# Fitting a helical minibinder to an ArpU family regulator

The site on this ArpU family transcriptional regulator poses a mixed chemical problem. A strand offers backbone groups for hydrogen bonding, while aromatic rings and charged side chains crowd around it. A binder has to cover oily surface without leaving polar groups stranded.

Target sequence: MRANISNELINAIDERIYLDLELHVLTKKMNEAEKQGNEGFSKHLDNLIQNTIKQRKQTQDYLVKNGIKIFDVVEDDDKEFVEYPYYQKVNGGYKEGTMRYWRHAIRYKLKQRMSKYL

Starting 87-residue minibinder: SVKEEVDKLALEIKDLADKIKAAYQKIAKERGSKKAEEDAFNFERFKEQFLEYKNQPSNEEELKEMKKILKKIKRAFEKELKEVLAQ

Here is the predicted structure of the unmutated complex.
Amino acid sequence: MRANISNELINAIDERIYLDLELHVLTKKMNEAEKQGNEGFSKHLDNLIQNTIKQRKQTQDYLVKNGIKIFDVVEDDDKEFVEYPYYQKVNGGYKEGTMRYWRHAIRYKLKQRMSKYL
Amino acid sequence: SVKEEVDKLALEIKDLADKIKAAYQKIAKERGSKKAEEDAFNFERFKEQFLEYKNQPSNEEELKEMKKILKKIKRAFEKELKEVLAQ
Repeated sequence: MRANISNELINAIDERIYLDLELHVLTKKMNEAEKQGNEGFSKHLDNLIQNTIKQRKQTQDYLVKNGIKIFDVVEDDDKEFVEYPYYQKVNGGYKEGTMRYWRHAIRYKLKQRMSKYL
Repeated sequence: SVKEEVDKLALEIKDLADKIKAAYQKIAKERGSKKAEEDAFNFERFKEQFLEYKNQPSNEEELKEMKKILKKIKRAFEKELKEVLAQ
């Protein structure tokens, strides 16, 4: 049964997904900075990571309050699209849905979001 | 120009997404299919994602890369439309 989710909850799911992606990119960049001996940049990235973790927790807490769980990404064979299945816990059961993304739109929006602090 | 080719591809992809969404909406209505309802919803979301992406290129090199990607998307949407209409 498809989840009947408000635009507000859809946006929160979207936010949660992008914050996870940002954390992965920031962590990779921090590891590279450490390997290069660039301690000042590595510390800056660690601060960004901590801020992003805080935002992720706030968004995650909101989703949990509304009974939302997001599952691991599923990619198609062509790797042009990705899907994030989710459910919403409701009285008497749960409703299922998926957030389907065009992979290149993810890359673009991730770049836009991160350009605000990197 | 490459920009004109990108704009033409963008319009074709938008039209395909609308047709796919309508086909899924028809299935959802006729059969009470919640999966088809979800598929229609996600094809409307693709239009929003596409609009955000389409405005990204800032130079001719980026436009050429976008053209390649849009051709792949067009083929994927043509396949999807064919498959949904065969249901």

All structures and binding changes here are computed rather than measured. Each variant is made from, and compared with, the working design, meaning the best one so far.

## Q49V/F50R

In binder helix 2, Gln49 hydrogen-bonds to the backbone of target Arg100 and Trp102 and touches Tyr101 and Ala105. Binder Phe50 rests against Trp102. How is the Q49V/F50R variant expected to bind compared with the starting design?

Prediction: Far more weakly, with no reliable bound structure. Valine cannot supply glutamine's hydrogen bonds, and arginine puts charge at an aromatic contact. Either could be responsible.

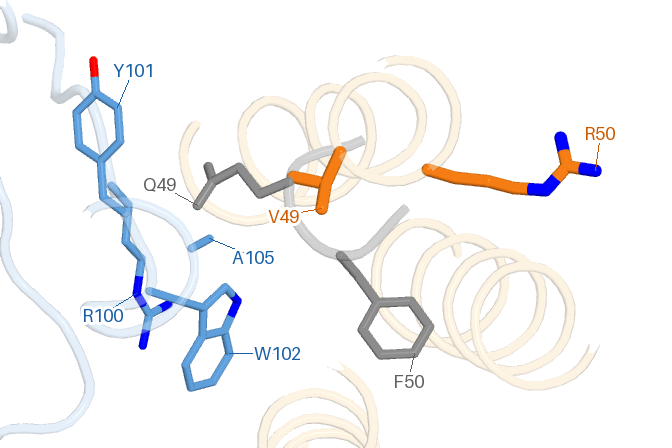
Q49V/F50R beside target Arg100, Tyr101, Trp102 and Ala105, with old side chains gray, new ones orange and target residues blue. Each close-up shows one of several predicted models, with close polar atoms joined by dashes; the text goes by what most predictions agree on, which may be fewer bonds.

## F43E/I69T

Binder Phe43, in helix 2, grazes target Arg100, while Ile69, in helix 3, lies against target Trp102 and His104. Is F43E/I69T predicted to damage the interface?

Prediction: Yes, binding likely suffers greatly. The binder's placement becomes uncertain. Both substitutions make hydrophobic positions more polar, which may disrupt packing, but their effects cannot be separated.

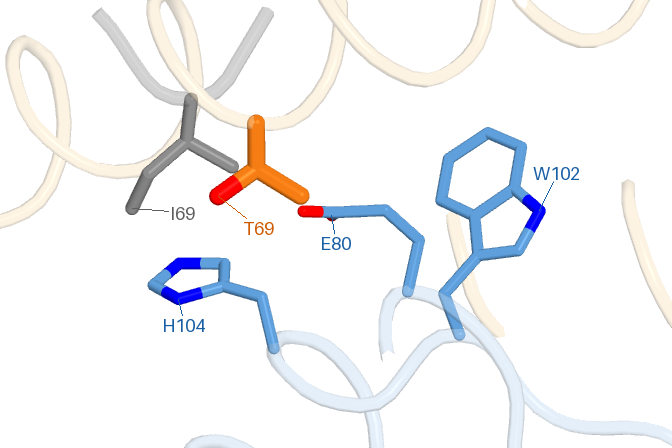
I69T with target Glu80, Trp102 and His104.

## F41N

Phe41, in binder helix 2, contacts target Arg2 and Ile10. Is modelled binding preserved, improved or reduced following F41N?

Prediction: Reduced. No dependable complex emerges, but a small, polar asparagine probably cannot cover target Ile10 as a phenyl ring does.

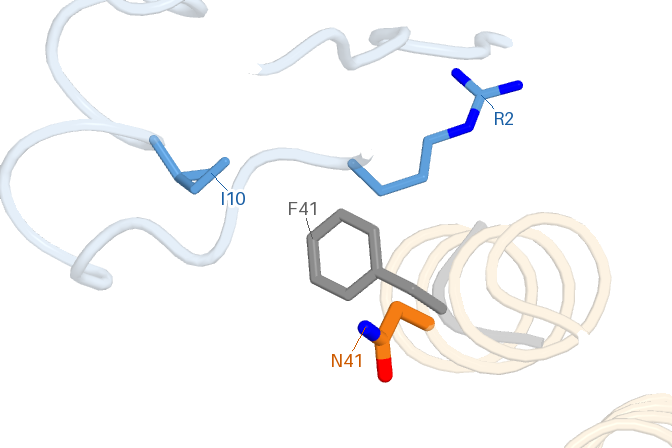
F41N with target Arg2 and Ile10.

## E38N/Y53F

In binder helix 2, Glu38 forms a salt bridge with target Arg2, touches Gly97 and hydrogen-bonds to the Thr98 backbone. Binder Tyr53 meets target Trp102, His104 and Tyr108. Is E38N/Y53F expected to enhance or reduce affinity?

Prediction: Neither, so the starting design stays. Asn38 loses the salt bridge but bonds to both backbone and side chain of target Thr98. Phe53 trades target Trp102 for Ala105. The gains and losses may balance.

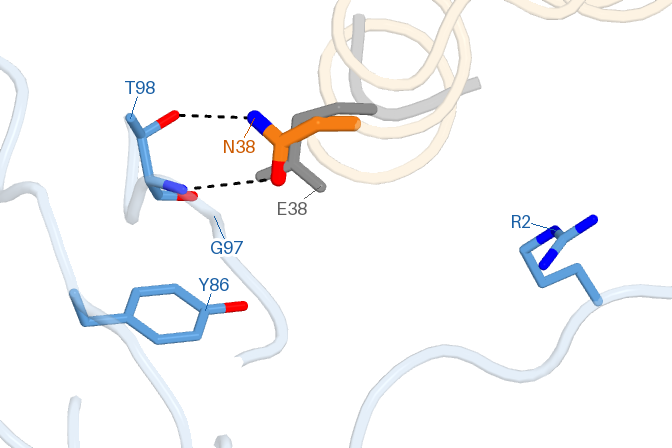
E38N with target Arg2, Tyr86, Gly97 and Thr98.

## Q49W/I73L

Binder Gln49 bonds to the target strand's backbone, and Ile73, in helix 3, touches target Glu80 and Trp102. What is the computed binding outcome of Q49W/I73L?

Prediction: An improvement, and this becomes the working design. Trp49 gives up the backbone bonds and lies against target Trp102 and Ala105, while Leu73 keeps the Trp102 contact. Hydrophobic fit may be better, though neither substitution can be credited alone.

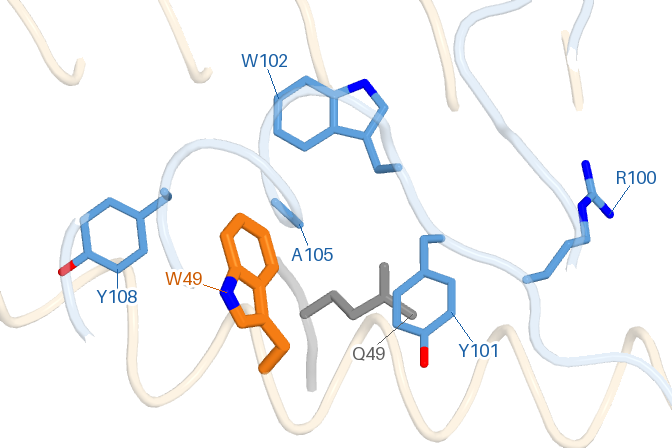
Q49W with target Arg100, Tyr101, Trp102, Ala105 and Tyr108.

## F46L

Phe46, in binder helix 2, sits among target Phe81, Arg100 and Tyr101. Does F46L loosen the binder's predicted hold?

Prediction: Yes, the hold is reduced. Leu46 keeps target Phe81 and Tyr101 but exchanges Arg100 for Trp102, and binder Lys35 loses a salt bridge to target Glu83. The cost may reflect how this particular design settles more than any need for a ring.

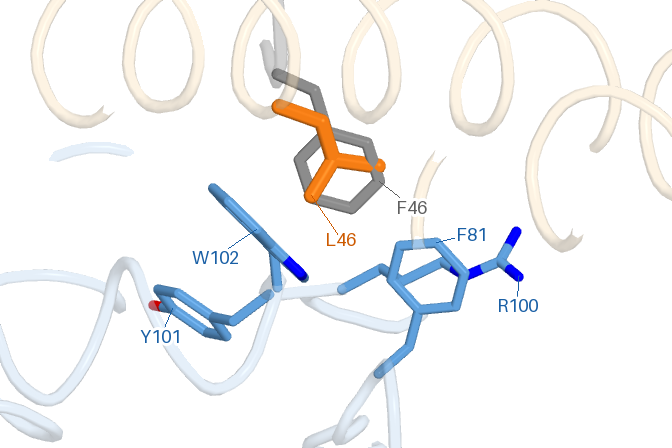
F46L with target Phe81, Arg100, Tyr101 and Trp102.

## F41N on the Q49W/I73L design

Binder Phe41 still covers target Arg2 and Ile10. How is the F41N variant expected to bind compared with the working design?

Prediction: More weakly. Asn41 makes no lasting contact with the target. The same result in two backgrounds suggests that this position needs nonpolar bulk.

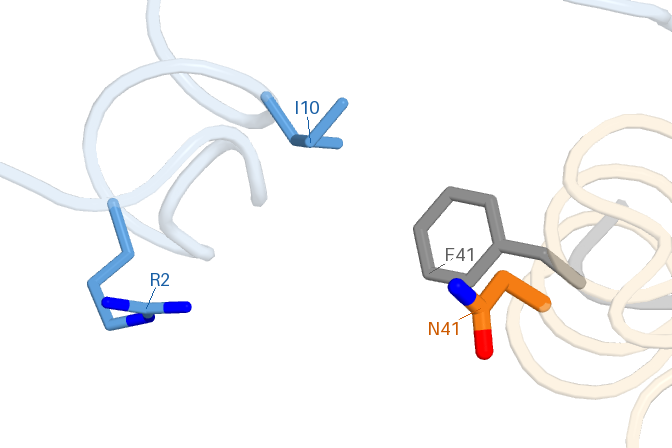
F41N beside target Arg2 and Ile10.

## Y24R/R45M

Binder Tyr24, in helix 1, only brushes target Arg100. Binder Arg45, in helix 2, pairs with target Asp14, lies along Met99 and hydrogen-bonds to the Arg100 backbone. Is Y24R/R45M predicted to harm the interface?

Prediction: Yes, binding likely suffers badly, and no trustworthy arrangement is found. Methionine lacks arginine's charge and hydrogen-bond donors, while Arg24 might repel target Arg100. Either or both could matter.

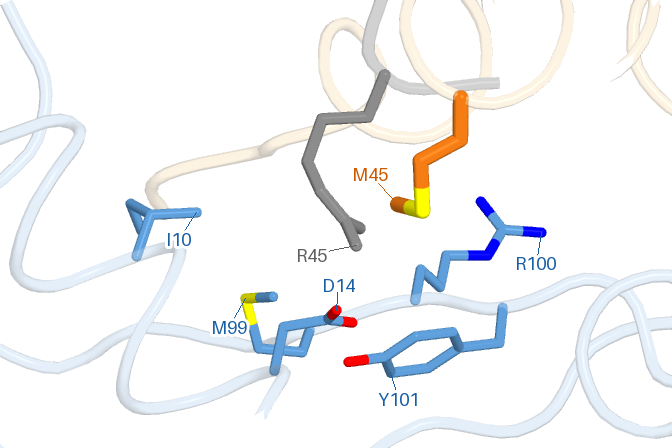
R45M, with the variant overlaid on the earlier design's pose, near target Ile10, Asp14, Met99, Arg100 and Tyr101.

## K35E

Lys35, in binder helix 2, forms a salt bridge with target Glu83 but also lies near positively charged Arg100. Is modelled binding preserved, improved or reduced following K35E?

Prediction: Greatly reduced. Glu35 finds no stable partner, and binder Asp39 loses its salt bridge to target Arg100. Another acid near target Glu83 plausibly causes repulsion, beyond merely removing an ion pair.

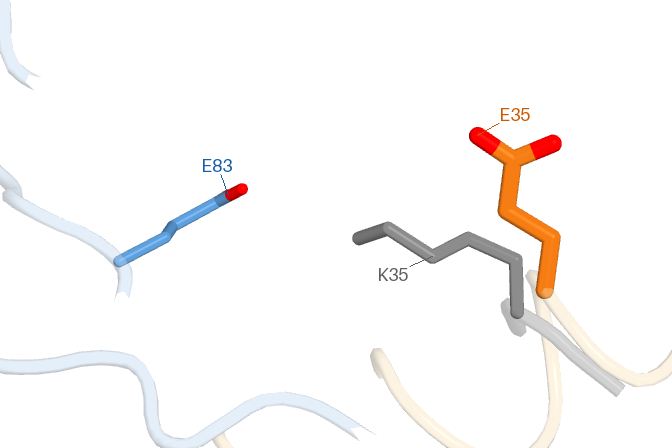
K35E with target Glu83.

## N42E/R45D

Asn42, in binder helix 2, hydrogen-bonds to the backbone of target Thr98 and Arg100. Binder Arg45 engages the same strand and target Asp14. Is N42E/R45D expected to enhance or reduce affinity?

Prediction: Expected to reduce it sharply, leaving the bound geometry unresolved. Carboxylates cannot donate hydrogen bonds to backbone carbonyls, and Asp45 may repel target Asp14. Each substitution's share is unknown.

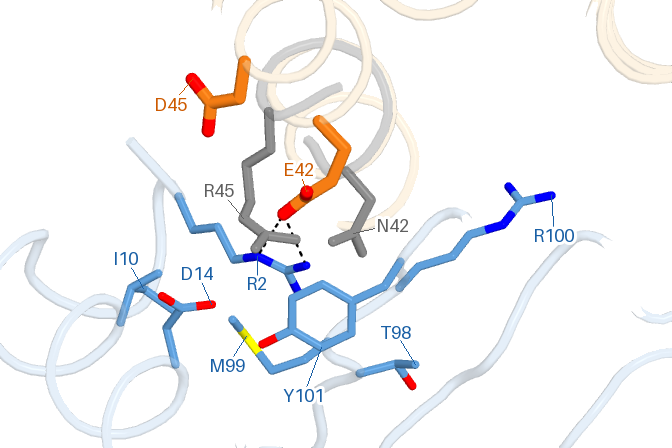
N42E/R45D with target Asp14, Thr98, Met99, Arg100 and nearby residues.

## K72R

Lys72, in binder helix 3, makes only glancing contact with target Trp102. What is the computed binding outcome of K72R?

Prediction: A reduction. Arg72 gains a salt bridge with target Glu80 and touches His104, so the local contacts do not explain it. Distant losses, including the pairing of binder Lys35 with target Glu83, may signal a shifted fit.

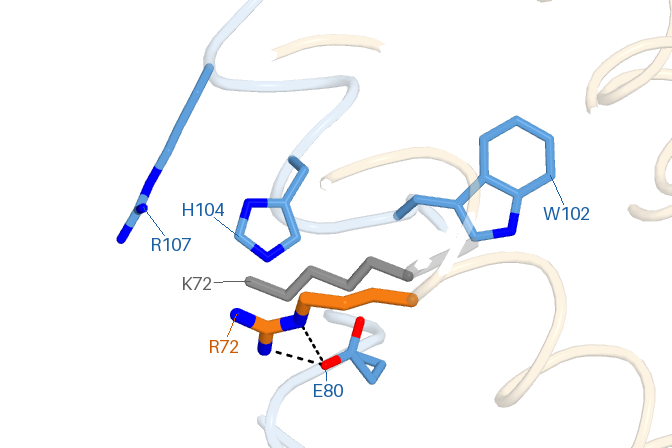
K72R with target Glu80, Trp102, His104 and Arg107.

## E80I

The binder's own Glu80, in helix 3, forms a salt bridge with target Arg100. Does E80I weaken the predicted hold?

Prediction: Yes, severely. Ile80 reaches target Phe81, but the salt bridge goes, as does that between binder Lys35 and target Glu83. In this design, the new nonpolar contact apparently cannot make up for the altered charge balance.

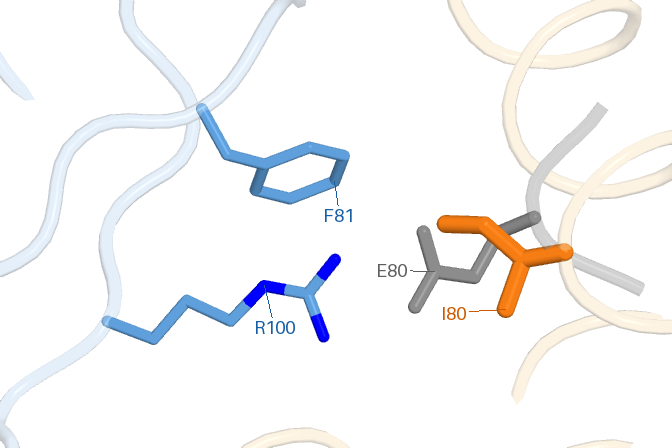
Binder E80I with target Phe81 and Arg100.

## Y53A

In the working design, Tyr53 of helix 2 leans on target Tyr108. How is the Y53A variant expected to bind by comparison?

Prediction: More tightly, and Y53A is carried forward. Ala53 hardly reaches target Tyr108, but binder Met66 and Ile69 now contact that ring. Removing bulk may let helix 3 settle closer.

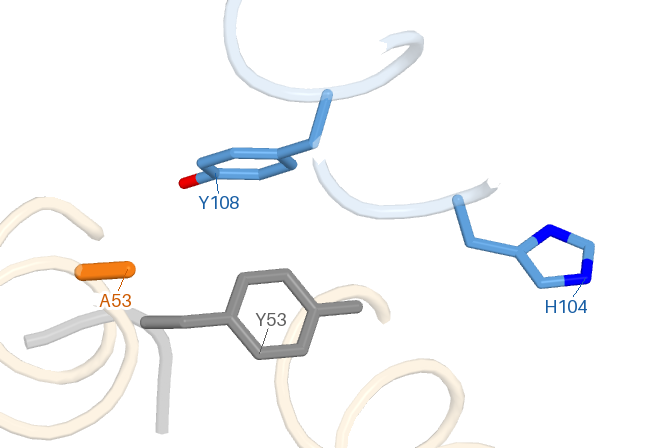
Y53A with target His104 and Tyr108.

## W49Q

Binder Trp49 rests on target Trp102 and Ala105. Is W49Q, which restores the starting residue, predicted to damage the interface?

Prediction: No, it likely benefits binding, and it joins the working design. Gln49 again bonds to the backbone of target Arg100 and Trp102, and binder Phe50 regains Trp102, although the binder's Lys35 salt bridge is lost. An amide seems to suit this strand better than a large ring. That hints that I73L drove the earlier gain, but position 53 has changed since.

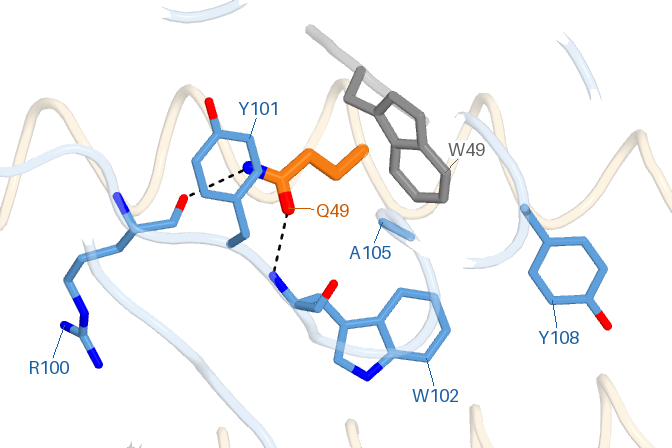
W49Q with target Arg100, Tyr101, Trp102, Ala105 and Tyr108.

## F46L on the Y53A/I73L design

Binder Phe46 still contacts target Phe81, Arg100 and Tyr101. Is modelled binding preserved, improved or reduced following F46L here?

Prediction: Preserved, and the working design keeps Phe46. Leu46 retains these partners and adds target Trp102, with no contacts lost elsewhere. That may explain why a previously costly substitution is now tolerated.

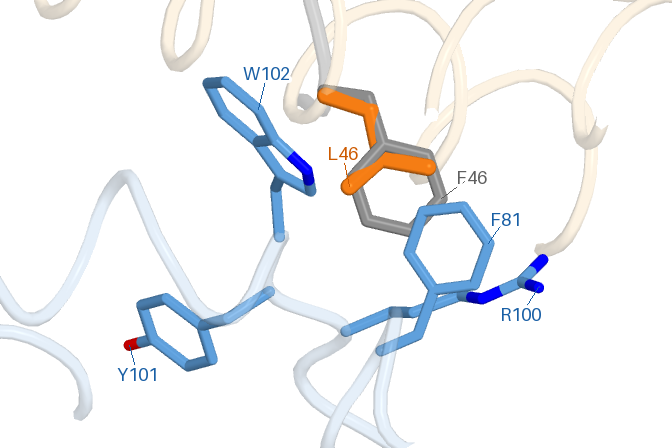
F46L among target Phe81, Arg100, Tyr101 and Trp102.

## E38N

Binder Glu38 now touches target Gly97 and bonds to the Thr98 backbone. Is E38N alone expected to enhance or reduce affinity?

Prediction: Neither, so it is not adopted. Asn38 keeps both contacts, and it and binder Asn42 each gain a bond to the target Thr98 side chain. These may simply replace hydrogen bonds to water.

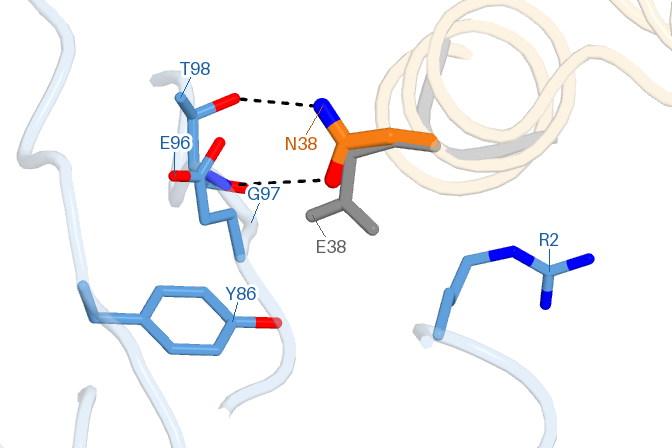
E38N with target Arg2, Tyr86, Glu96, Gly97 and Thr98.

## F43M

Binder Phe43 sits at the fringe of the interface, just reaching target Arg100. What is the computed binding outcome of F43M?

Prediction: A reduction. Met43 is equally peripheral, but binder Phe46 shifts from target Arg100 and Tyr101 to Trp102, and binder Ala76 leaves target Phe81. The Phe43 ring may act indirectly, by positioning its neighbors.

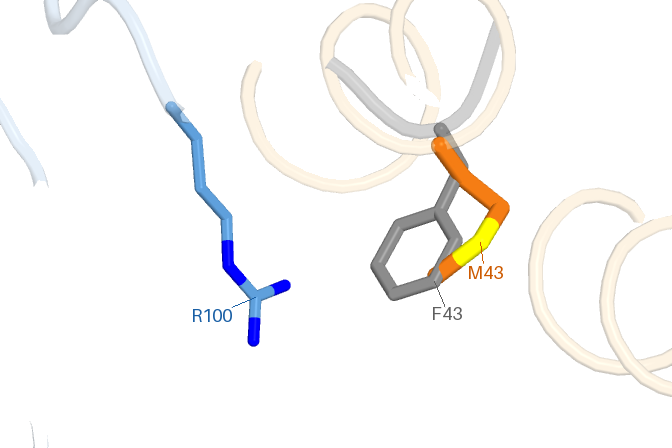
F43M with target Arg100.

## F77K

Phe77, in binder helix 3, lies against target Phe81. Does F77K lessen the predicted hold?

Prediction: Yes, by a large margin. Lys77 still touches target Phe81 but brings positive charge close to Arg100. Repulsion and the loss of ring-to-ring packing probably both contribute.

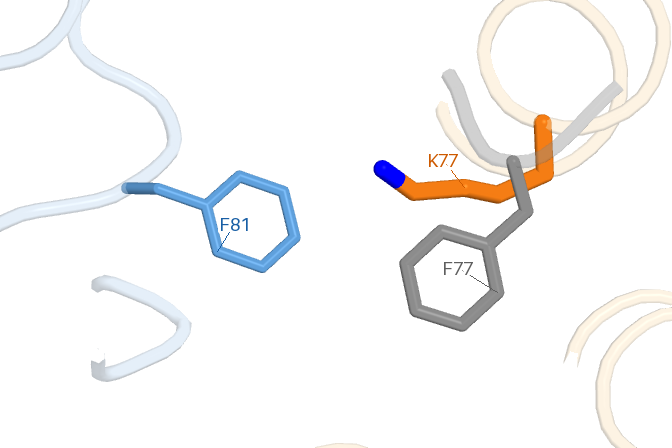
F77K with target Phe81.

## E52H

Glu52, in binder helix 2, has only marginal contact with target Gln112. How is the E52H variant expected to bind compared with the working design?

Prediction: About equally, so Glu52 stays. His52 touches target Lys109 and hydrogen-bonds to Gln112, contacts that are perhaps too exposed to add much.

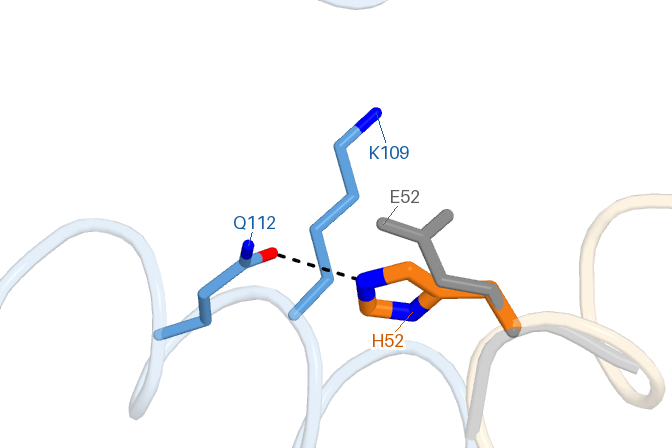
E52H with target Lys109 and Gln112.

## What the target wants from a binder

The best design overall is Y53A/I73L, with position 49 back at glutamine. It is predicted to bind far better than the start, and its interface is modelled with confidence.

Final sequence: SVKEEVDKLALEIKDLADKIKAAYQKIAKERGSKKAEEDAFNFERFKEQFLEAKNQPSNEEELKEMKKILKKLKRAFEKELKEVLAQ

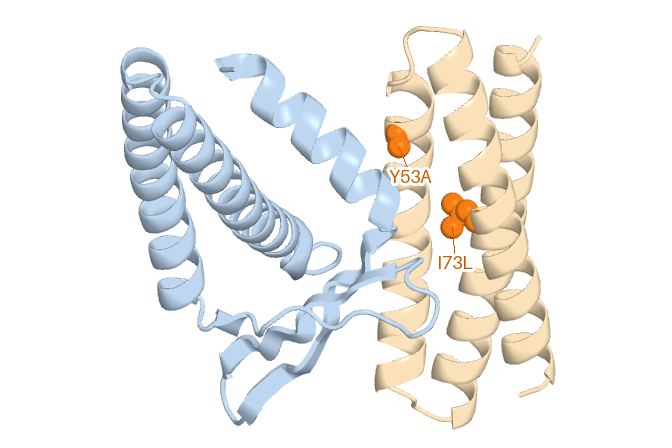
The final complex, with the target pale blue, the binder pale orange and side chains that differ from the start as orange spheres.

Along the target strand from Thr98 to Trp102, the predictions favor side chains that hydrogen-bond to backbone: amides at binder positions 42 and 49, and arginine at 45, which also pairs with target Asp14. Positions 42 and 45 change only in double variants, so their individual importance is inferred. Position 38 accepts glutamate or asparagine.

Around these bonds, the predictions favor hydrophobic cover. Binder Phe41 covers target Ile10. Binder Phe46, Leu73 and Phe77 surround target Phe81, while binder Phe50, Ile69, Leu70 and Leu73 meet target Trp102. Alanine beats tyrosine at binder position 53, opposite target Tyr108, and phenylalanine beats methionine at 43. Leucine at 46 is tolerated in only one of two backgrounds.

The predictions argue against a small polar residue at binder position 41, acids together at 42 and 45, and like charges facing the target, as with Glu35 or Lys77. They also favor keeping binder Lys72 and Glu80: the replacements tried gain contacts yet lower predicted binding, so a new contact has to be weighed against what changes across the whole interface.